# Substitutions in a nanobody directed at a bacterial DUF2190 family protein

Target, a bacterial DUF2190 family protein: MIDLKNQLDVVQSLAPAARNASANGTGVDTVNYNGVMAVAECGALTDGTHTPVLQESDDNSVFSPVAAGQLVGAFAPLATNTVQRVGYAGTKRYLRLALTVAGATTGAVTSGVIVGGALRKAP

Starting nanobody: EVQLVESGGGLVQPGGSLTLSCAASGFTISIHIMAWYRQAPGKKRELVAFIIGDDDEYYMDSVKGRFTISRDNAKNSVYLQMNSLRAEDTAVYYCAAISLSTLGESWGQGTLVTVSS

A model of the two together, with the target as the first chain:
Amino acid sequence: MIDLKNQLDVVQSLAPAARNASANGTGVDTVNYNGVMAVAECGALTDGTHTPVLQESDDNSVFSPVAAGQLVGAFAPLATNTVQRVGYAGTKRYLRLALTVAGATTGAVTSGVIVGGALRKAP
Amino acid sequence: EVQLVESGGGLVQPGGSLTLSCAASGFTISIHIMAWYRQAPGKKRELVAFIIGDDDEYYMDSVKGRFTISRDNAKNSVYLQMNSLRAEDTAVYYCAAISLSTLGESWGQGTLVTVSS
Repeated sequence: MIDLKNQLDVVQSLAPAARNASANGTGVDTVNYNGVMAVAECGALTDGTHTPVLQESDDNSVFSPVAAGQLVGAFAPLATNTVQRVGYAGTKRYLRLALTVAGATTGAVTSGVIVGGALRKAP
Repeated sequence: EVQLVESGGGLVQPGGSLTLSCAASGFTISIHIMAWYRQAPGKKRELVAFIIGDDDEYYMDSVKGRFTISRDNAKNSVYLQMNSLRAEDTAVYYCAAISLSTLGESWGQGTLVTVSS
């Protein structure tokens, strides 16, 4: 965990794992962040198409994909030893990374985090 | 073993420039969040800039436009180009790395930058 004096917080959503099937990460409470981005990382990729999806929720239970108009940037399929990110422009309290996997036998080693910037400011 | 070694600090006059370097070993910087922090005497350590991936760079407001973070994957190194230096930039500058897979953090020993006329 980084102690950034409330300037940058990095919270796990997709735990690091070898994956050959779709998976959902842990929901992350973003209430204290002014700005939020999602970061997906891929280590070794052997086969399959592994596409991150940022999902949002009001209750940390029912998640829906964030609409493209509420993202800054877009996730593409992951590649070996790469990192991708999208910014979040929506208003939901909870975010998580999900991974859509197709055509994998061996799969890929992947992880994903939610990065929050600055504490909520008082007016 | 993960190591970060900063270099390039020194004494410079206001308006001058310095380039800080951070050489990493034991990991590949392309899959980490790489950051520069600084700590002035009597002050809390503060984030200066960070970089995710090849070109996702972020800066604190007071250095935006003057400082540039960059990386060189072939040398496994991260740089901080500091231009138009001011007395308030005087601090020990630290390189830090956060693993995206483990969230483990590593810190360098720091390099002193002194801006004085």

The site lay mainly on the target's strands, where hydrophobic Val10, Val11, Met37, Val39 and Val83 were accompanied by polar Gln12, Glu41, Asn81 and Arg85. Target loops added Gln7, Leu8 and Pro16. The nanobody met this surface with all three complementarity-determining regions (CDRs) and part of its framework. Residues are numbered sequentially along each chain, not by an antibody convention.

All structures and binding changes were computed predictions, not laboratory measurements. Each candidate was made from the running best, initially the starting nanobody, and compared with it. Residues below belong to the binder unless assigned to the target.

## Leucine 103 to proline

Against the running best, predicted binding with proline at 103 was much weaker. In CDR3, Leu103 had rested on target Val10, Val11 and Gln12. The candidate had no reliable pose, but proline plausibly shortened that reach and constrained the loop.

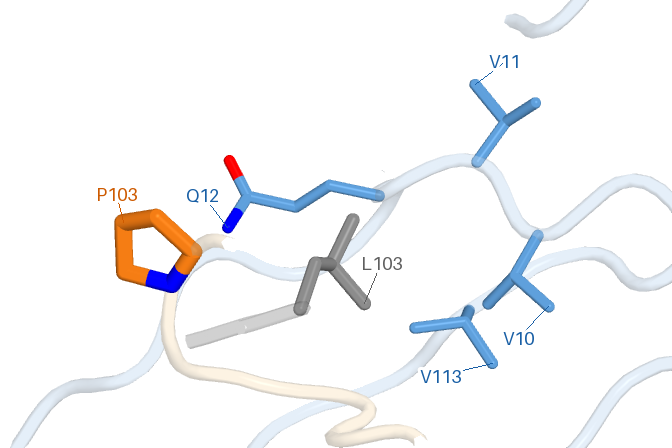
Leucine 103 (gray) to proline (orange), overlaid on the earlier pose, with target Val10, Val11 and Gln12 (blue). Dashes in these pictures mark polar contacts in a single prediction; the text follows the consensus of the predictions, so the two can differ.

## Phenylalanine 50 to alanine, leucine 103 to valine

The predicted effect of these substitutions on binding was strongly negative. Phe50 in CDR2 had covered target Leu8. Shrinking both it and Leu103 probably removed hydrophobic packing, although no dependable complex emerged to show this.

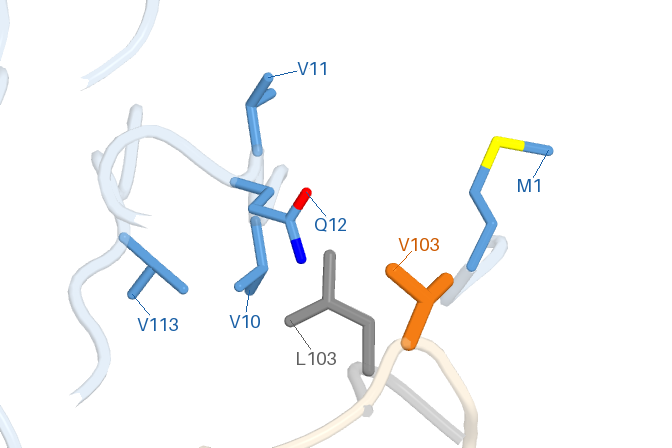
Leucine 103 to valine, overlaid near target Val10, Val11 and Gln12.

## Leucine 100 to histidine, glutamate 105 to isoleucine

Relative to the running best, this pair sharply lowered predicted affinity and left the pose uncertain. Within CDR3, Leu100 had contacted target Val39, Glu41 and Val83, whereas Glu105 only grazed the target. Polar histidine may have suited the valines poorly, but its effect was not isolated.

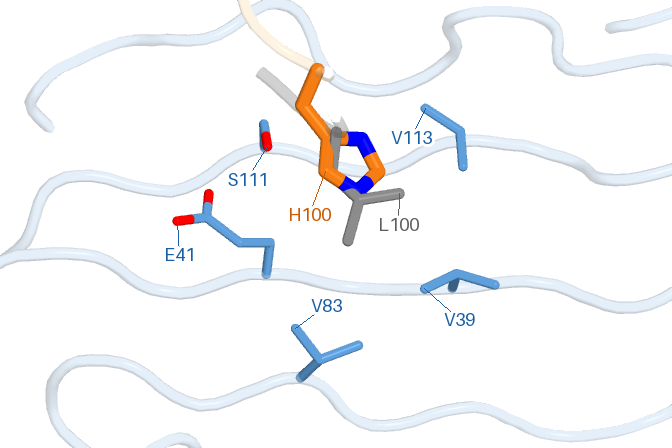
Leucine 100 to histidine, overlaid near target Val39, Glu41 and Val83.

## Leucine 103 to tryptophan

The tryptophan candidate was predicted to bind much less strongly. It could not be placed with confidence; the double ring was perhaps too bulky for leucine's place against target Val10, Val11 and Gln12.

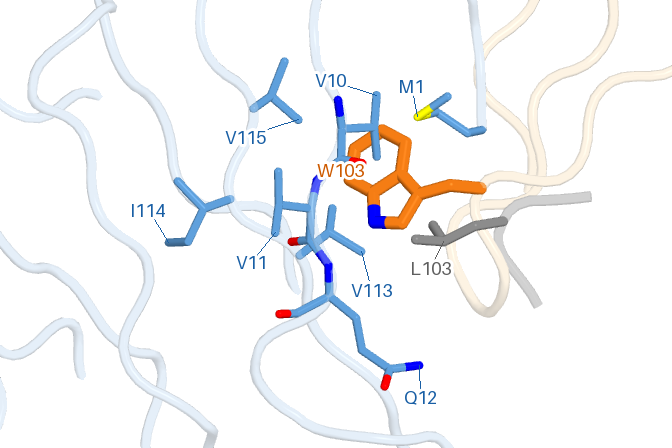
Leucine 103 to tryptophan, overlaid near target Val10, Gln12 and Val113.

## Tyrosine 58 to arginine, leucine 100 to tyrosine

Together, these substitutions lowered computed affinity. Tyr58 in CDR2 had lain against target Met37, and Leu100 against target Val39, Glu41 and Val83. Either added charge or added bulk could have disturbed this packing, but the new arrangement was unresolved.

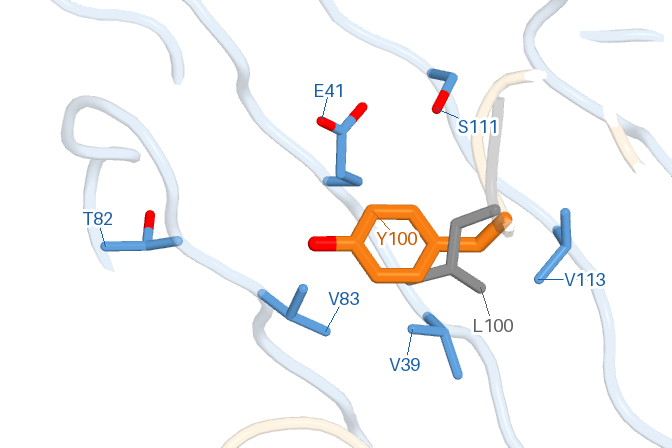
Leucine 100 to tyrosine, overlaid near target Val39, Glu41 and Val83.

## Isoleucine 31 to phenylalanine

With phenylalanine at 31, recognition of the target was expected to improve. This CDR1 position touched target Glu41, Asn81 and Val83 both before and after, so new partners did not explain the gain. The broader ring may have covered them more fully. Phe31 was carried forward.

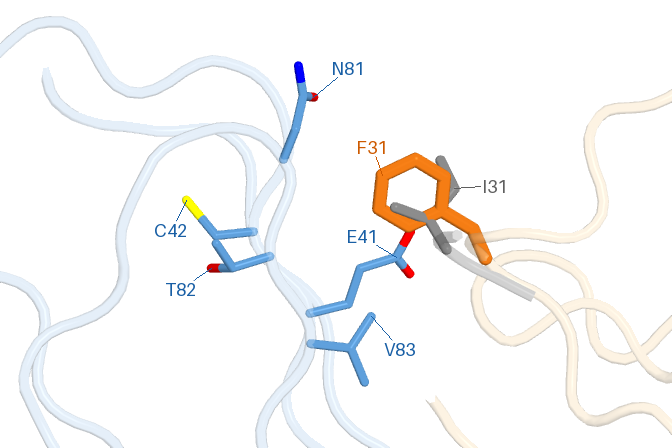
Isoleucine 31 to phenylalanine, with target Glu41, Asn81 and Val83.

## Aspartate 56 to tyrosine, glutamate 105 to lysine

Modelled binding with this pair was stronger than for the running best. In CDR2, Asp56 had formed salt bridges with target Arg85 and Lys121. Tyr56 gave these up and lay against target Arg85 and Met37, while Tyr58 lost its contact with that methionine. Position 105 remained marginal. The contacts suggested a benefit from aromatic packing, though the charge reversal at 105 could also have contributed. Both substitutions were kept.

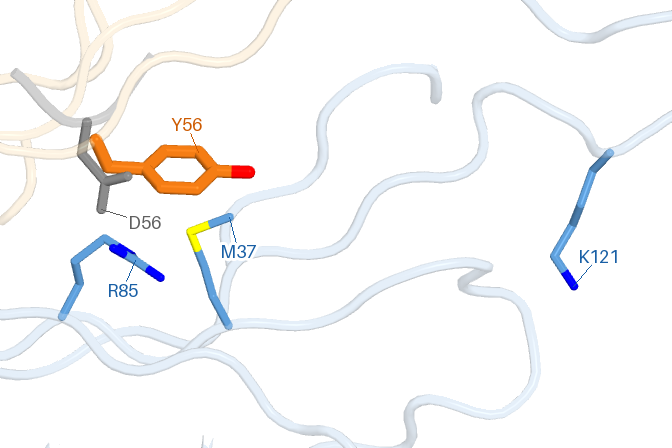
Aspartate 56 to tyrosine, with target Met37, Arg85 and Lys121.

## Phenylalanine 31 to isoleucine, tyrosine 56 to aspartate

These two reversions had a negative effect on predicted binding. Ile31 contacted target Asn81, Thr82 and Val83 but lacked the ring's contact with target Glu41. Asp56 regained its salt bridge to target Arg85, and Tyr58 returned to target Met37. These contacts apparently did not compensate for the two rings, and the running best stood.

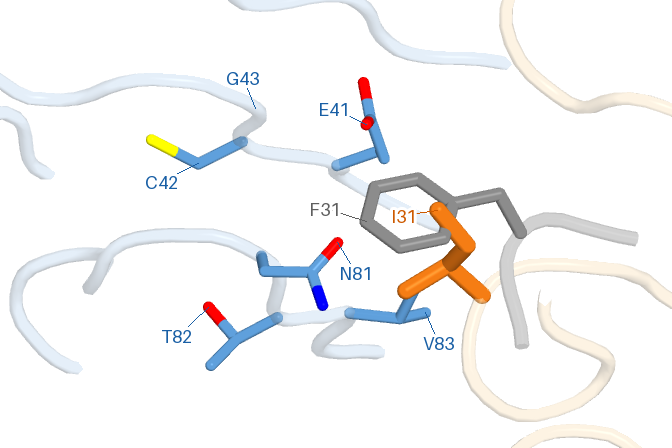
Phenylalanine 31 to isoleucine, with target Glu41, Asn81, Thr82 and Val83.

## Phenylalanine 50 to tyrosine, aspartate 55 to leucine

With the running best as the baseline, these CDR2 substitutions greatly lowered predicted affinity. Phe50 had nestled against target Leu8 and Met37, while Asp55 only brushed target Arg85. A hydroxyl might have been costly among nonpolar side chains, but with two changes and no trustworthy pose, the cause remained open.

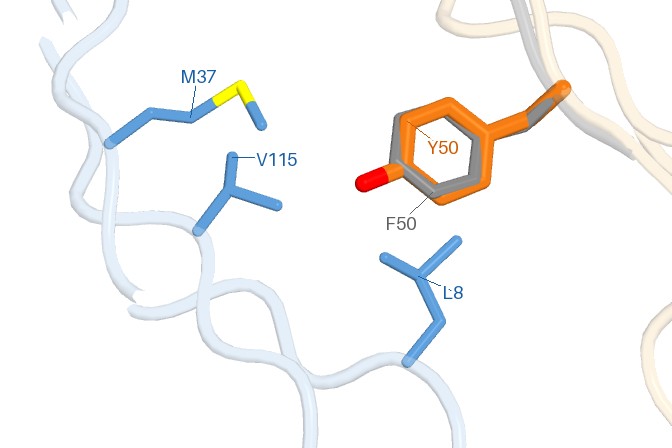
Phenylalanine 50 to tyrosine, overlaid near target Leu8, Met37 and Val115.

## Serine 30 to leucine, isoleucine 52 to valine

This candidate was predicted to bind more strongly. In CDR1, Ser30 had scarcely reached target Val83, whereas Leu30 settled against target Asn81. In CDR2, Val52 kept isoleucine's contact with target Val39 and added target Arg85. Leu100 also regained contact with target Glu41. Enlarging one side chain while trimming another may have seated the loops better, and both substitutions entered the running best.

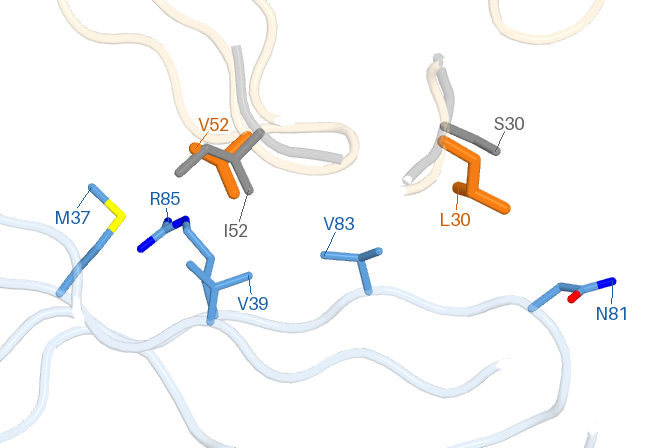
Serine 30 to leucine and isoleucine 52 to valine, with target Val39, Asn81 and Arg85.

## Tyrosine 56 to aspartate

On its own, restoring aspartate lowered computed affinity. Asp56 formed a salt bridge with target Arg85 but lost tyrosine's contact with target Met37. This isolated the value of Tyr56 and suggested that covering both side chains outweighed a charge pair, which must compete with water.

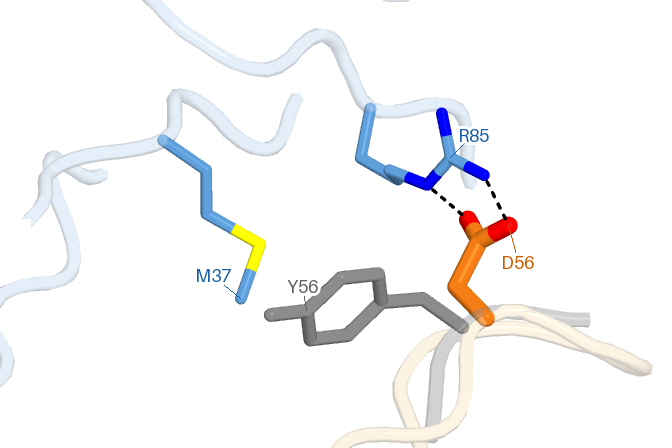
Tyrosine 56 to aspartate, with target Met37 and Arg85.

## Leucine 30 to isoleucine, tyrosine 56 to aspartate

With both substitutions made, recognition was expected to deteriorate. Ile30 only skimmed target Asn81, where leucine had packed. Asp56 again traded target Met37 for the salt bridge, although Tyr58 picked up the methionine. Because aspartate alone had been unfavorable, the part played by Ile30 was unclear.

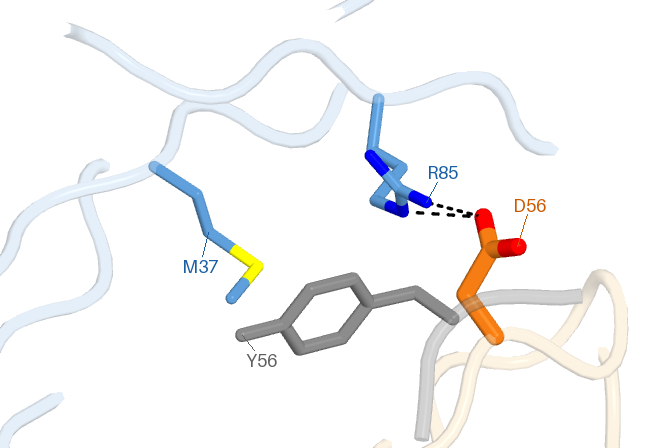
Tyrosine 56 to aspartate, beside target Met37 and Arg85.

## Tyrosine 56 to arginine, leucine 103 to aspartate

Compared with the running best, this pair gave much weaker predicted binding and no credible pose. Arg56 may have repelled target Arg85, while Asp103 would have brought a charge to the target valines that leucine had covered.

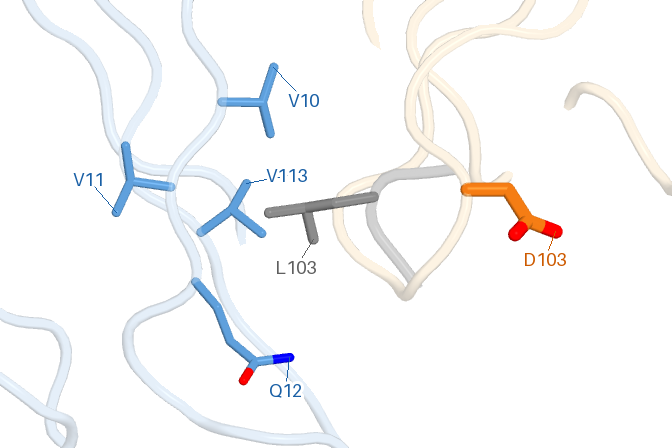
Leucine 103 to aspartate, overlaid near target Val10, Val11 and Gln12.

## Tyrosine 59 to phenylalanine, leucine 103 to tyrosine

The modelled effect of these substitutions on binding was negative. Position 59 in CDR2 made no persistent target contact in either form. Tyr103 hydrogen-bonded to target Gln12 and reached target Val113, but left target Val10 and Val11. Elsewhere, Tyr58 gained a hydrogen bond to the backbone of target Ala118, while Val52 lost target Arg85 and Leu100 lost target Glu41. The new bonds apparently did not repay the lost packing.

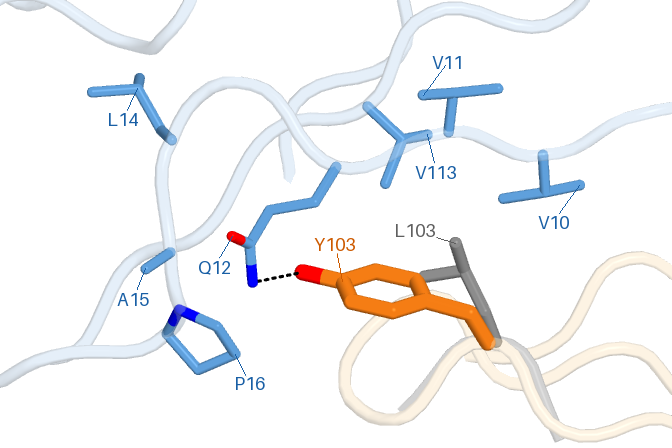
Leucine 103 to tyrosine, with target Val10, Val11, Gln12 and Val113.

## Valine 52 to aspartate, leucine 100 to tyrosine

These substitutions took predicted affinity far below that of the running best. Val52 and Leu100 had both contacted target Val39, so charge and bulk probably disrupted a shared hydrophobic patch. The pose was too uncertain to confirm this.

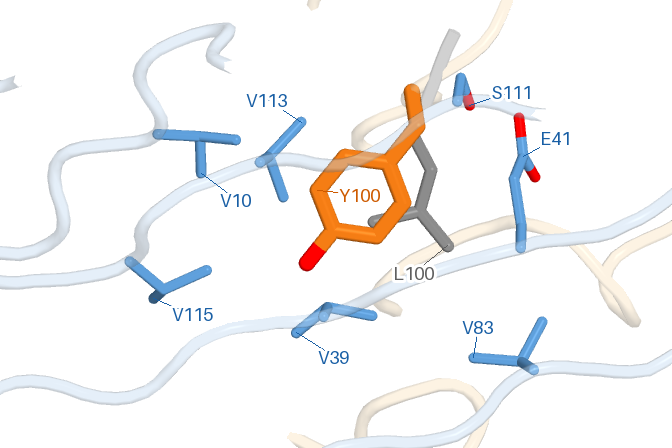
Leucine 100 to tyrosine, overlaid beside target Val39, Glu41 and Val83.

## Phenylalanine 50 to isoleucine, tyrosine 56 to glutamine

This candidate was expected to bind far less strongly. It lacked both rings that had met target Met37 and found no well-defined placement. The replacements presumably covered that area less effectively.

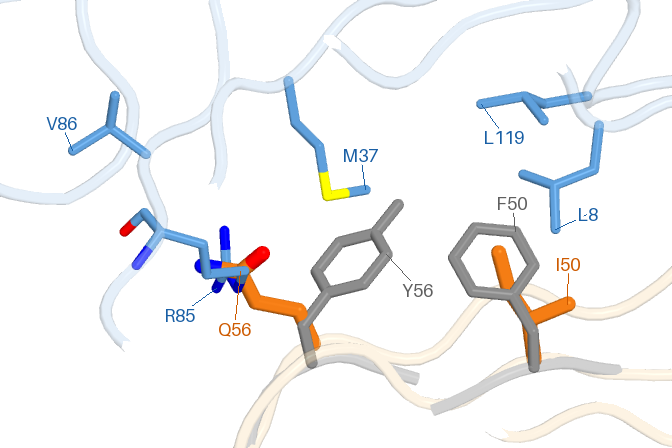
Phenylalanine 50 to isoleucine and tyrosine 56 to glutamine, overlaid near target Leu8, Met37 and Arg85.

## Tyrosine 58 to lysine, serine 101 to valine

In combination, these substitutions sharply reduced computed affinity. Tyr58 had lightly touched target Arg120, and Ser101 in CDR3 had rested on target Pro16. Repulsion at the first position or crowding at the second was possible, but no reliable structure distinguished them.

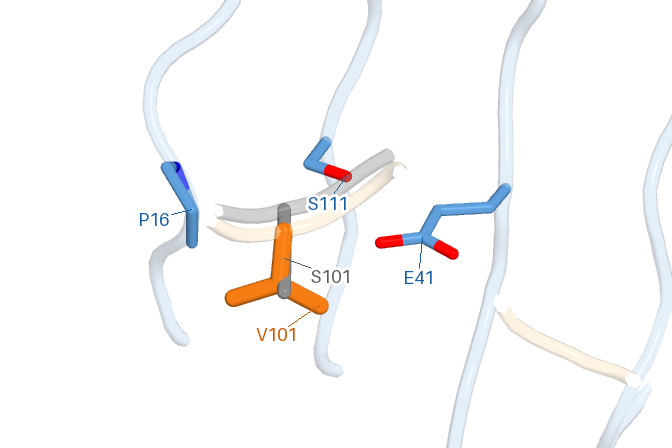
Serine 101 to valine, overlaid near target Pro16, Glu41 and Ser111.

## Isoleucine 33 to methionine, leucine 103 to tryptophan

With this pair in place, recognition was predicted to deteriorate greatly, and the pose was unresolved. Ile33 in CDR1 had made only glancing contact with target Leu8, Val10 and Val115. Trp103 had already fared poorly alone, making it the likelier cause.

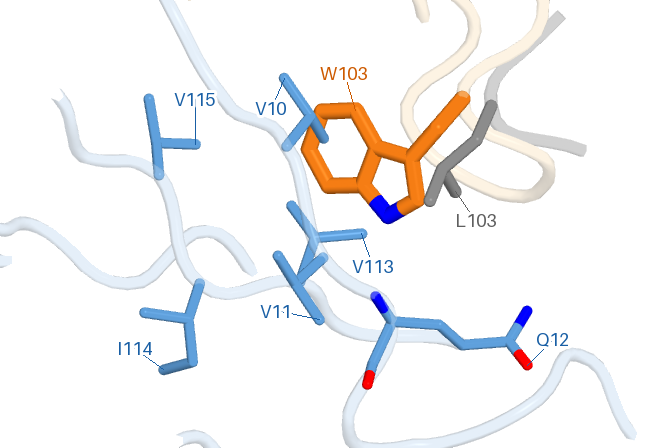
Leucine 103 to tryptophan, overlaid beside target Val10, Val11 and Gln12.

## The resulting design and the target's preferences

The best design overall combined serine 30 to leucine, isoleucine 31 to phenylalanine, isoleucine 52 to valine, aspartate 56 to tyrosine and glutamate 105 to lysine. Its interface was confidently modelled, and its predicted binding was far stronger than at the start.

Final nanobody: EVQLVESGGGLVQPGGSLTLSCAASGFTILFHIMAWYRQAPGKKRELVAFIVGDDYEYYMDSVKGRFTISRDNAKNSVYLQMNSLRAEDTAVYYCAAISLSTLGKSWGQGTLVTVSS

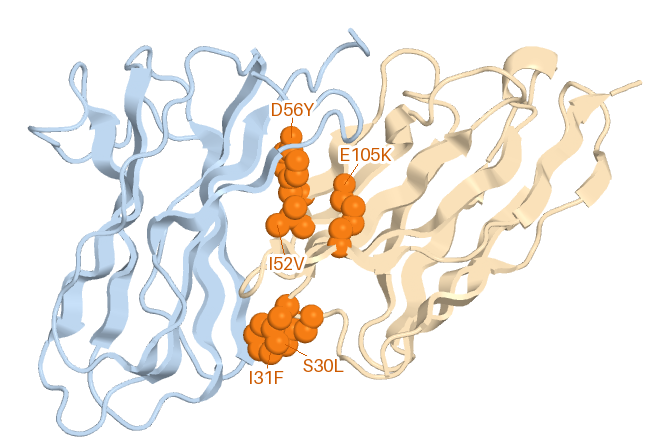
The final complex, with the target pale blue, the binder pale orange and side chains that differ from the start as orange spheres.

The predictions favored closely fitted hydrophobic packing across the target's strands. In CDR1, this meant phenylalanine at 31 over target Glu41, Asn81 and Val83. In CDR2, it meant phenylalanine at 50 against target Leu8 and Met37, a small aliphatic residue at 52 against target Val39, and tyrosine at 56 spanning target Met37 and Arg85. In CDR3, it meant leucines at 100 and 103 on the target's valines, with serine retained at 101 beside target Pro16. Leu30, Leu47 and Ile98 completed the interface. Only Phe31 and Tyr56 were shown to help individually; Leu30, Val52 and Lys105 arrived in paired substitutions.

The predictions argued against replacing Leu103, since every candidate that did so fared worse, and against exchanging Tyr56 for a salt bridge. Paired substitutions suggested, less firmly, avoiding changes to Phe50, rings at 100, and new charges at 52 or 58.